User: The target is an ESAT-6-like protein from Bacilli.

Target sequence: MSGQIRMSPAELRDRSKTYGRKGQDIEQILRELEQLQEQLRGEWEGEAFRKFDDQFQQLKPKVTDFSNLMHQIEQQLSKTATAVEENDAALSRNFGLN

Starting antibody Fv, with heavy (HC) and light (LC) chains each numbered sequentially: VH: EVQLVESGGGLVQPGGSLRLSCAASGFRFEYYEMNWVRQAPGKGLEWVSYINSMSDIIYYADSVKGRFTISRDNAKNSLYLQMNSLRAEDTAVYYCARDDIYEDETVVTNYFDYWGQGTLVTVSS VL: DIVMTQSPLSLPVTPGEPASISCRSSQSVLQFTGNSYLDWYLQKPGQSPQLLIYLVSNRFSGVPDRFSGSGSGTDFTLKISRVEAEDVGVYYCMQNYYLYTFGQGTRLEIK

This is the structural model for those sequences.
């Protein structure tokens, strides 16, 4: 089923920025948790912490991938807005509206 | 042409309040993110606050968080900064800046492509 | 918080000579796409800031080609191939990787 775009290119571009900003927020949250992890590593000893830390290290790339996905969605939506603008301009020229 | 005009600056005592306005014209204000940036006399630029087009994403610099409130009225093409509990270190020229998107095949970014002339806020006893 | 550090803070230059300004970030501003989120602004005397360079090396509209930017990750450079009198002012780098942080500024003066 083909999709229908029901907002202006400018509105679509604006909403795309939300994904970029949320991606940035996720990166900052991960950075804050990394700082806490470093503090715990210096203050907490034993097997329980090592297993917790191993899980955290395995989680980090997944969070990074999610943040990168948010930035990719932003780019895709912004490029879609540009493509719609260009298609409207091309159609206007085809009708001699230039 | 794109124009941004700040107003509402003045002299205020520590602990006081001011509300800055930025009047926008020459573009579709409702489609742009907006920022406040300040510059203390003889000093460099410091970013203060950001608001997106829908006012549902807002950020503040740590130095003003809890004391300043950014807002906008898209029907009036206006950006605002409510400043409460003012301190001497808030003395600065305050600029509004338009945050515009750039994109190409590989990247999306933003930059401050237009700035107002600024309004001076002086906080002193 | 990403801290931006510029060097030098004051740069006297003879007209016609090159100028170079360094900017260093406290953490990488490099995105996974290979792009670094670093801009340069100029504030001429008595004026508001204006955009010169975005994404490290792209000149904004109307900026003369004697201005160029380079670098990646944490280390960035703005160069002016031949300084003119109209280039006097304070140059700021700014990161927009997470929120916005300006460097301290580099005052360029004609001597």
């Amino acid at each position: 089923m083909s999709g229908q775009i029901r907002m202006s290119p400018a509105e679509l571009r604006d909403r795309s920025k939300t994904y970029g900003r949320k991606g940035q927020d996720i990166e900052q949250i991960l950075r804050e948790l990394e700082q806490l992890q470093e503090q715990l590593r210096g203050e907490w000893e034993g097997e329980a912490f090592r297993k917790f830390d191993d899980q955290f290290q395995q989680l980090k790339p997944k969070v990074t991938d999610f943040s990168n996905l948010m930035h990719q969605i932003e780019q895709q939506l912004s490029k879609t807005a540009t493509a719609v603008e260009e298609n409207d301009a091309a159609l206007s020229r085809n009708f001699g509206l230039n | 042409e794109v124009q941004l005009v700040e107003s509402g600056g003045g002299l205020v005592q520590p602990g006081g309040s001011l509300r800055l306005s930025c009047a926008a014209s020459g573009f579709r204000f409702e489609y742009y993110e907006m920022n406040w940036v300040r510059q203390a006399p003889g000093k460099g630029l410091e970013w203060v606050s950001y608001i997106n087009s829908m006012s549902d994403i807002i950020y503040y610099a740590d130095s003003v968080k809890g004391r300043f409130t950014i807002s906008r009225d898209n029907a009036k093409n206006s950006l605002y900064l409510q400043m409460n509990s003012l301190r001497a270190e808030d003395t600065a020229v305050y600029y509004c800046a338009r945050d515009d998107i750039y994109e190409d095949e590989t990247v999306v970014t933003n930059y401050f492509d237009y700035w107002g002339q600024g309004t001076l806020v002086t906080v002193s006893s | 918080d990403i801290v931006m550090t510029q060097s030098p803070l004051s740069l006297p230059v003879t007209p016609g000579e090159p100028a170079s300004i360094s900017c260093r970030s406290s953490q990488s501003v490099l995105q996974f796409t290979g792009n670094s989120y670093l801009d340069w602004y100029l504030q001429k005397p008595g004026q508001s800031p204006q955009l010169l360079i975005y994404l490290v090396s792209n000149r904004f509209s109307g900026v003369p080609d004697r201005f160029s930017g380079s670098g990646s990750g944490t280390d960035f450079t703005l160069k002016i191939s031949r300084v003119e009198a109209e280039d006097v002012g304070v140059y700021y780098c700014m990161q927009n990787y997470y929120l916005y942080t300006f460097g301290q500024g580099t005052r360029l003066e004609i001597k």

Reply: All structures and effects here are computed by modelling and comparing complexes, not measured.

User: What is the expected effect of LC Tyr37→Leu together with LC Tyr98→Lys?

Reply: They are expected to enhance binding. LC Tyr37 has no steady target contact, while leucine grazes target Gln24. LC Tyr98 rests against target Gln24 and Gln28, while lysine only brushes Gln28. The pose shifts: LC Gln27 gains a hydrogen bond to target Gln28 and LC Ser28 meets target Arg31, though HC Glu33 loses its salt bridge to target Arg21. The benefit may come from this repositioning, and neither swap can be credited alone. Both carry forward.

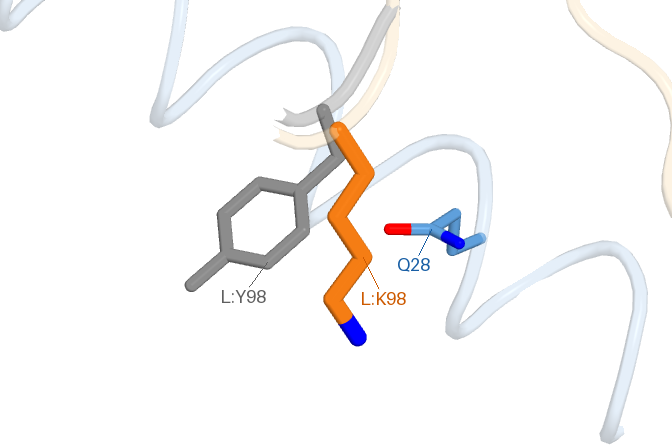
LC Tyr98→Lys near target Gln28, with the old binder laid onto the new pose, the old side chain gray, the new one orange and target residues blue. In every panel, a dashed line is a polar contact in that particular model; the discussion ignores those that don't recur across predictions.

User: Does LC Gln31→Arg show enhanced affinity over the best design so far?

Reply: No, predicted affinity is comparable. In this first light-chain loop, glutamine touches target Gln24 and His71 and hydrogen-bonds to Gln24. Arginine keeps all that, adding a hydrogen bond to His71 and a salt bridge to target Glu74. The extra contacts bring no clear gain, so the swap is not kept.

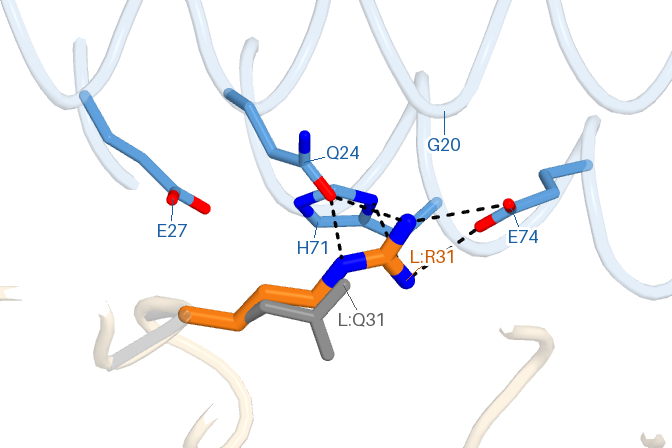
LC Gln31→Arg with target Gln24, Glu27, His71 and Glu74.

User: After HC Val108→Arg, does binding go down?

Reply: Yes, it is predicted to go down. Valine, in the third heavy-chain loop, lies against target Glu74 and Gln75. Arginine forms a salt bridge with Glu74 and reaches target Gly20 but leaves Gln75, while HC Ile101 and HC Glu103 lose packing against target Arg13 and Ser78, respectively. The long side chain probably unsettles the loop, and valine stays.

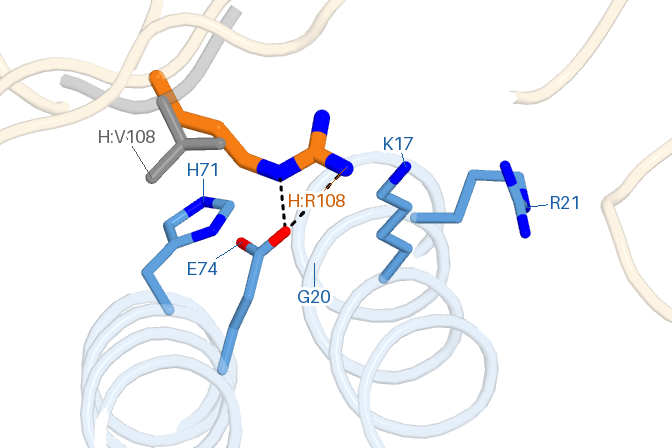
HC Val108→Arg with target Gly20 and Glu74, the old binder laid onto the new pose.

User: Following HC Asp99→Asn and LC Thr33→Arg, how does the candidate compare with the best design so far?

Reply: It is predicted to bind far worse. Asparagine, like aspartate, only grazes target Lys17, but it has no negative charge to complement that lysine, and HC Asn110 loses its hydrogen bond there. Arginine keeps the threonine's contact with target His71 and adds contact with Asn68 and a hydrogen bond to Gln75. Weaker pairing with Lys17 may be the cost, though the swaps cannot be separated. Neither is kept.

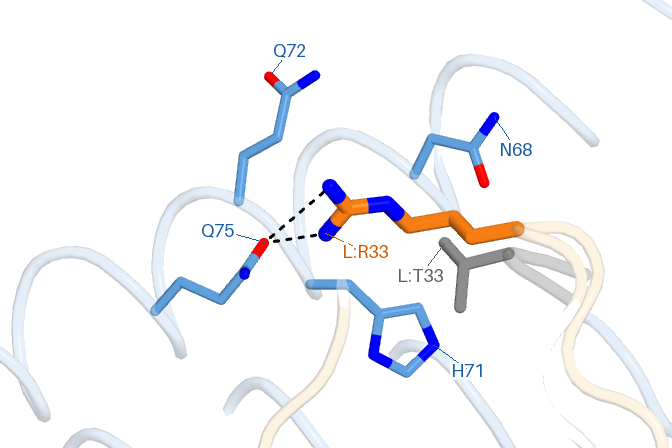
LC Thr33→Arg with target Asn68, His71 and Gln75.

User: Does the HC Tyr59→Ser candidate lose affinity?

Reply: No, modelled affinity is preserved. The tyrosine, in the second heavy-chain loop, leans on target Arg21, whereas serine makes no steady contact. HC Tyr50 now packs against Arg21, which may compensate. With no gain, HC Tyr59 remains.

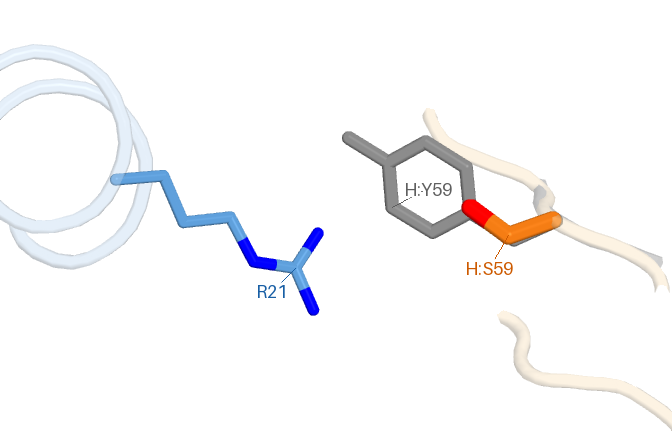
HC Tyr59→Ser beside target Arg21.

User: What should I expect from HC Tyr50→His, HC Asp99→Lys and LC Thr33→Tyr?

Reply: Binding is expected to diminish sharply. Histidine loses the hydrogen bond HC Tyr50 makes to target Arg21. Lysine gives up the aspartate's light contact with target Lys17, plausibly because like charges repel. The new LC tyrosine trades target His71 for Thr64, Asn68 and a hydrogen bond to Asp65, while LC Gln31 loses packing against target Gln24 and His71. Any of these could contribute, and all the swaps are dropped.

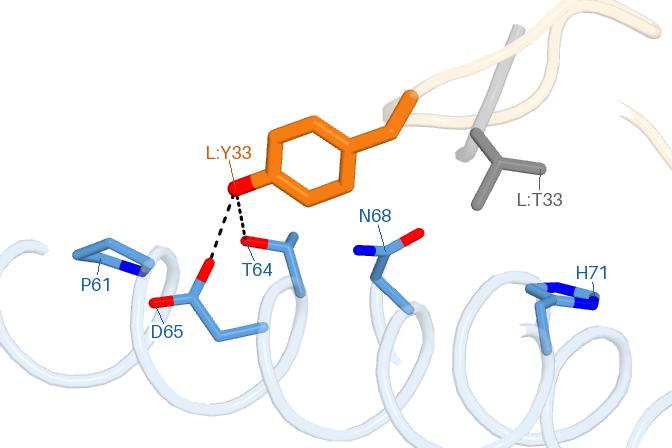
LC Thr33→Tyr with target Thr64, Asp65, Asn68 and His71.

User: Do HC Asp99→Glu, HC Asn110→Ser and LC Gln31→Arg together enhance affinity?

Reply: Yes, predicted affinity is enhanced. Glutamate, one carbon longer than aspartate, turns a glancing contact with target Lys17 into a salt bridge. Serine keeps the asparagine's hydrogen bond to that lysine. Arginine again adds bonds to target His71 and Glu74. Since it made no clear difference alone, the heavy-chain swaps probably matter, perhaps in concert with it. All three join the best design so far.

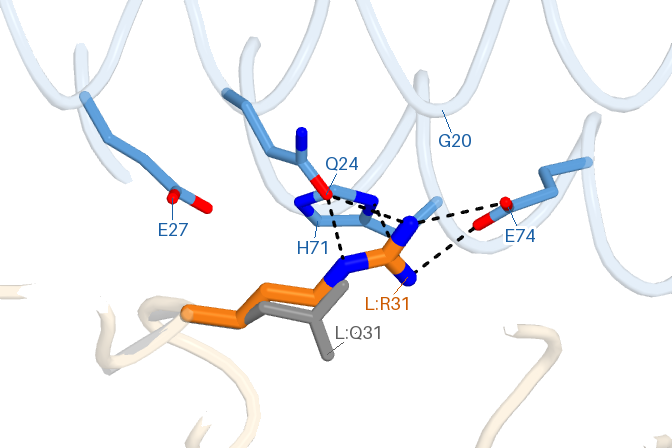
LC Gln31→Arg with target Gly20, Gln24, Glu27, His71 and Glu74.

User: Does binding drop after LC Tyr97→Ser?

Reply: Yes, the predicted drop is large. This tyrosine in the third light-chain loop lies along target Gln24 and Gln28 and hydrogen-bonds to Gln24, Glu27 and Arg31 of the same helix. Serine merely brushes Gln24, and LC Arg31 loses its hydrogen bonds to target Gln24 and His71. Serine has a hydroxyl too, but apparently lacks the ring's reach and surface. Tyrosine stays.

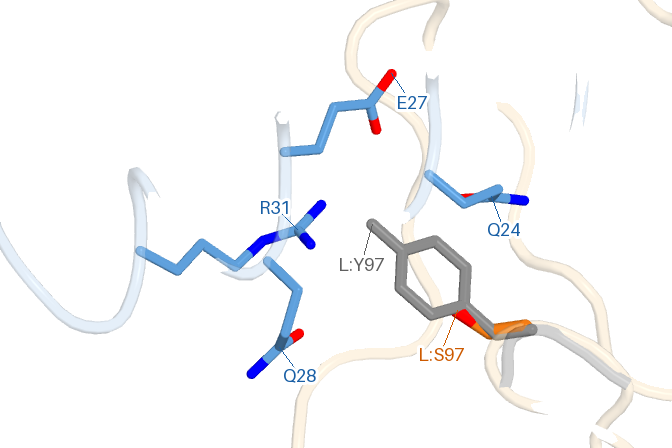
LC Tyr97→Ser with target Gln24, Glu27, Gln28 and Arg31.

User: With LC Arg31→His, LC Phe32→Ser and LC Tyr97→Glu, how does binding compare?

Reply: It is predicted to be far worse, and the complex is too uncertain for the new contacts to be described. The swaps remove the arginine's salt bridge to target Glu74, the phenylalanine's packing against target Glu27, Leu30, Arg31 and Thr64, and the tyrosine's side-chain hydrogen bonds. That probably strips away much of the light chain's hold. None is kept.

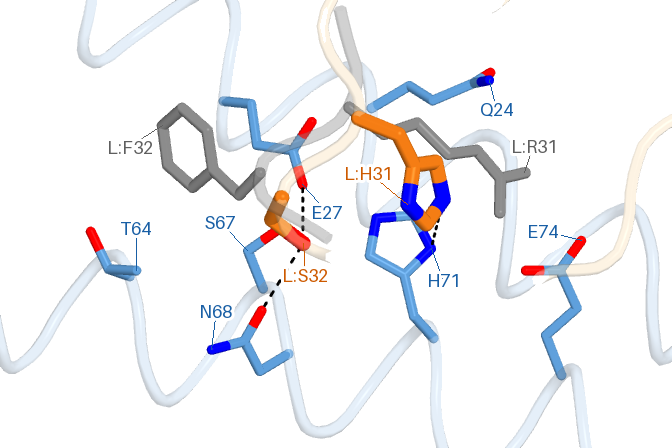
LC Phe32→Ser and LC Arg31→His with target Gln24, Glu27, Thr64, His71 and Glu74.

User: Is affinity lost with HC Tyr31→Phe, HC Glu99→Met and HC Asp104→Leu?

Reply: Yes, the prediction is a loss. HC Tyr31 rests against target Glu85, while phenylalanine only skims Glu85 and Ala10. Uncharged methionine cannot keep the salt bridge to target Lys17, and with leucine the backbone hydrogen bond from HC position 104 to target Gln75 disappears. Greasier side chains seem a poor match for these polar partners, though their separate effects are unknown. The candidate is set aside.

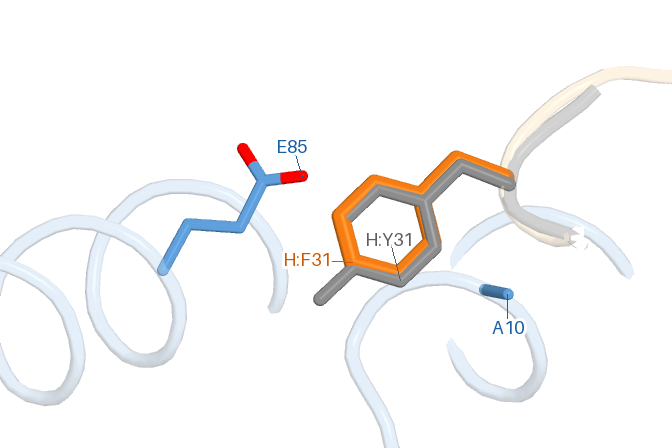
HC Tyr31→Phe with target Ala10 and Glu85.

User: What is the expected effect of HC Glu99→Asp alone?

Reply: It is expected to diminish binding. Aspartate still forms a salt bridge with target Lys17, but HC Met54 loses its backbone hydrogen bond to target Asp14. Charge alone does not explain this; glutamate's extra length may let it reach the lysine without straining nearby contacts. Glutamate stays.

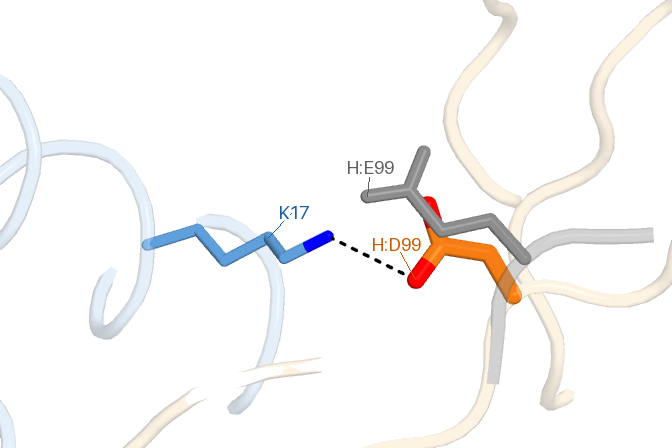
HC Glu99→Asp beside target Lys17.

User: Does a candidate with HC Glu105→Tyr and LC Arg31→Ser show enhanced affinity?

Reply: No, predicted affinity is greatly diminished. Tyrosine replaces the glutamate's salt bridge to target Lys79 with a backbone hydrogen bond to Gln75. Serine still hydrogen-bonds to target His71 but loses the arginine's links to Gln24 and Glu74. LC Ser28 and LC Phe32 also slip off target Arg31. Losing charge pairs on both chains is a plausible cause, and neither swap is kept.

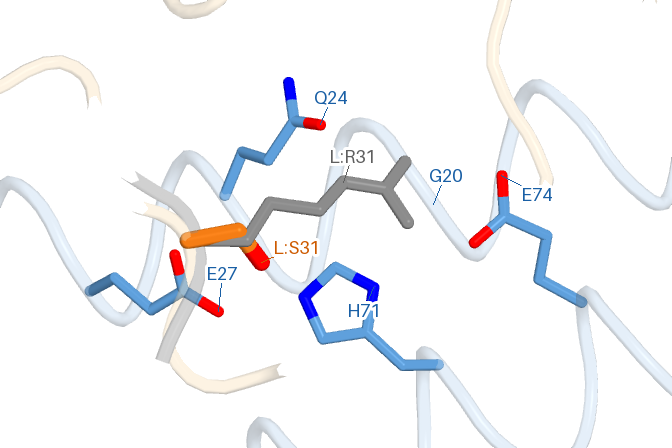
LC Arg31→Ser with target Gln24, His71 and Glu74.

User: After HC Val108→Ile, does binding go down?

Reply: No, it stays level in the prediction. Valine now touches target Glu74, Gln75 and Ser78. Isoleucine retains only Glu74, while neighbouring HC Val107 gains a backbone hydrogen bond to Gln75. The site seems to tolerate a slightly larger nonpolar side chain, unlike the long, charged arginine. Valine remains.

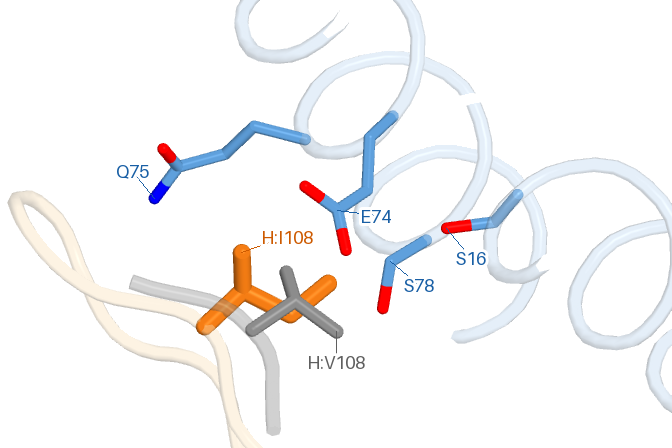
HC Val108→Ile with target Glu74, Gln75 and Ser78.

User: Following LC Phe32→Leu, how does the candidate compare with the best design so far?

Reply: It is predicted to bind worse. Leucine keeps the backbone hydrogen bond to target Glu27 and the contact with Glu27 and Thr64, but no longer covers target Leu30 and Arg31. The broader aromatic ring probably fills this patch better, so phenylalanine stays.

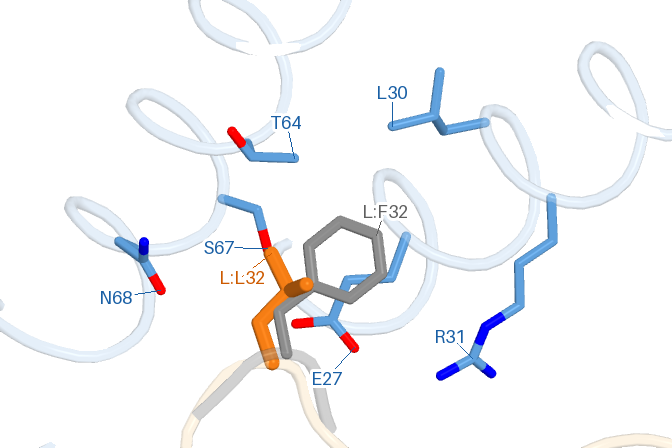
LC Phe32→Leu with target Glu27, Leu30, Arg31 and Thr64.

User: Does HC Ile57→Thr cost affinity?

Reply: No, it gains predicted affinity. Isoleucine, in the second heavy-chain loop, only grazes target Arg15, Thr18 and Arg21, and threonine grazes just Arg21. Meanwhile LC Tyr100 gains a hydrogen bond to Arg21. Threonine's own contacts do not explain the gain, though a smaller polar residue may suit these charged surroundings. The swap carries forward.

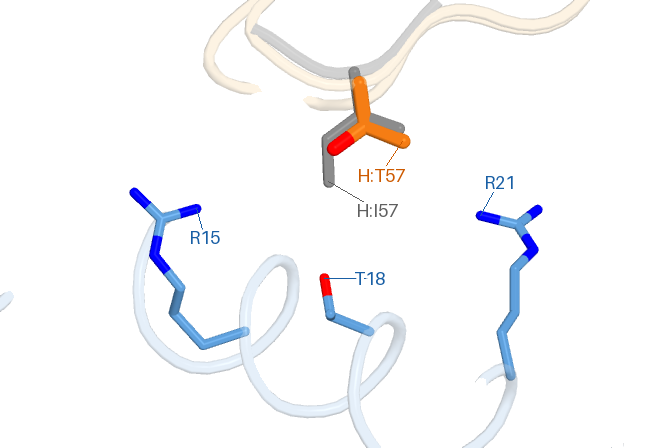
HC Ile57→Thr with target Arg15, Thr18 and Arg21.

User: What effect is expected from HC Met54→Asp, HC Ser110→Val and LC Arg31→Leu?

Reply: Binding is expected to diminish greatly. Methionine lies against target Glu11 and Asp14, with a backbone hydrogen bond to Asp14; aspartate, probably repelled by these acids, only brushes Glu11. Valine lacks the serine hydroxyl that bonds to target Lys17. Leucine still touches target Gln24 but loses the arginine's hydrogen bonds and salt bridge. HC Asp56 also loses its salt bridge to target Arg15. No single swap can be blamed, and none is kept.

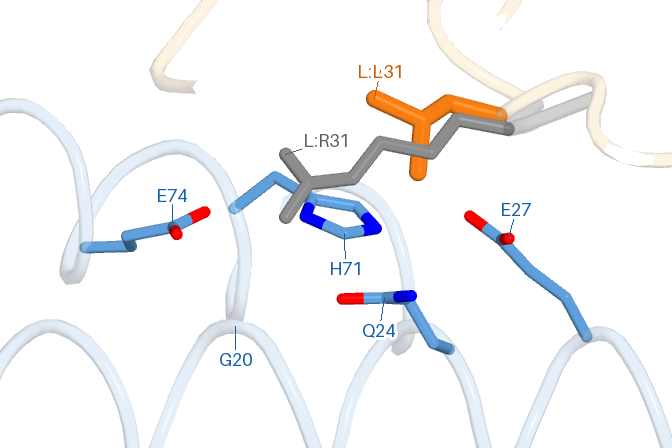
LC Arg31→Leu with target Gln24, His71 and Glu74.

User: Which design is best overall?

Reply: The one carrying HC Ile57→Thr, HC Asp99→Glu, HC Asn110→Ser, LC Gln31→Arg, LC Tyr37→Leu and LC Tyr98→Lys. It is predicted to bind far better than the start, with a confidently modelled interface.

Its sequence is: VH: EVQLVESGGGLVQPGGSLRLSCAASGFRFEYYEMNWVRQAPGKGLEWVSYINSMSDTIYYADSVKGRFTISRDNAKNSLYLQMNSLRAEDTAVYYCAREDIYEDETVVTSYFDYWGQGTLVTVSS VL: DIVMTQSPLSLPVTPGEPASISCRSSQSVLRFTGNSLLDWYLQKPGQSPQLLIYLVSNRFSGVPDRFSGSGSGTDFTLKISRVEAEDVGVYYCMQNYKLYTFGQGTRLEIK

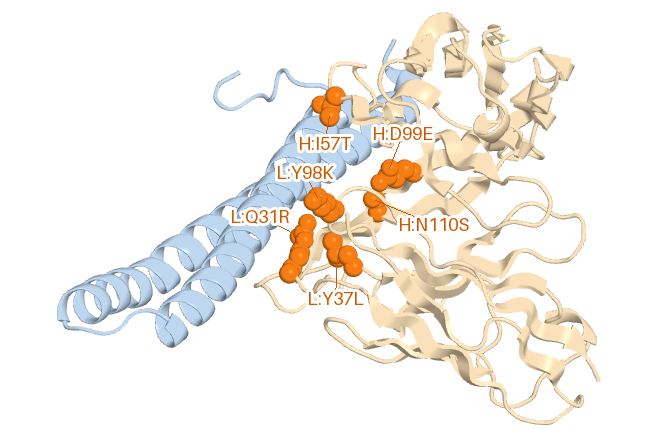
The whole final complex, with the target pale blue, the binder pale orange and side chains that differ from the start as orange spheres.

User: What does this target want from a binder?

Reply: The predictions favor aromatic anchors and well-placed polar partners along its helices. On the light chain, they favor LC Tyr97 against target Gln24, Glu27 and Arg31, and LC Phe32 over target Leu30, Arg31 and Thr64. LC Arg31 links target Gln24, His71 and Glu74, though it brings no clear gain when introduced alone.

On the heavy chain, they favor glutamate at 99, with the hydroxyl of HC Ser110 alongside, to hold target Lys17. They also favor small, polar threonine at 57 and valine or isoleucine at 108, while the ring at 59 appears dispensable. HC Met54 against target Glu11 and Asp14, HC Tyr50 at target Arg21 and the acid at HC 105 near target Lys79 look worth keeping, though that evidence comes only from combined swaps.

The predictions argue against shrinking the light-chain aromatics, shortening HC Glu99 or putting arginine at HC 108. Less directly, they disfavor removing the charge at HC 99, bulky residues at LC 33, an acid at HC 54 and nonpolar replacements for polar partners. A new salt bridge seems to help only when the surrounding contacts survive it.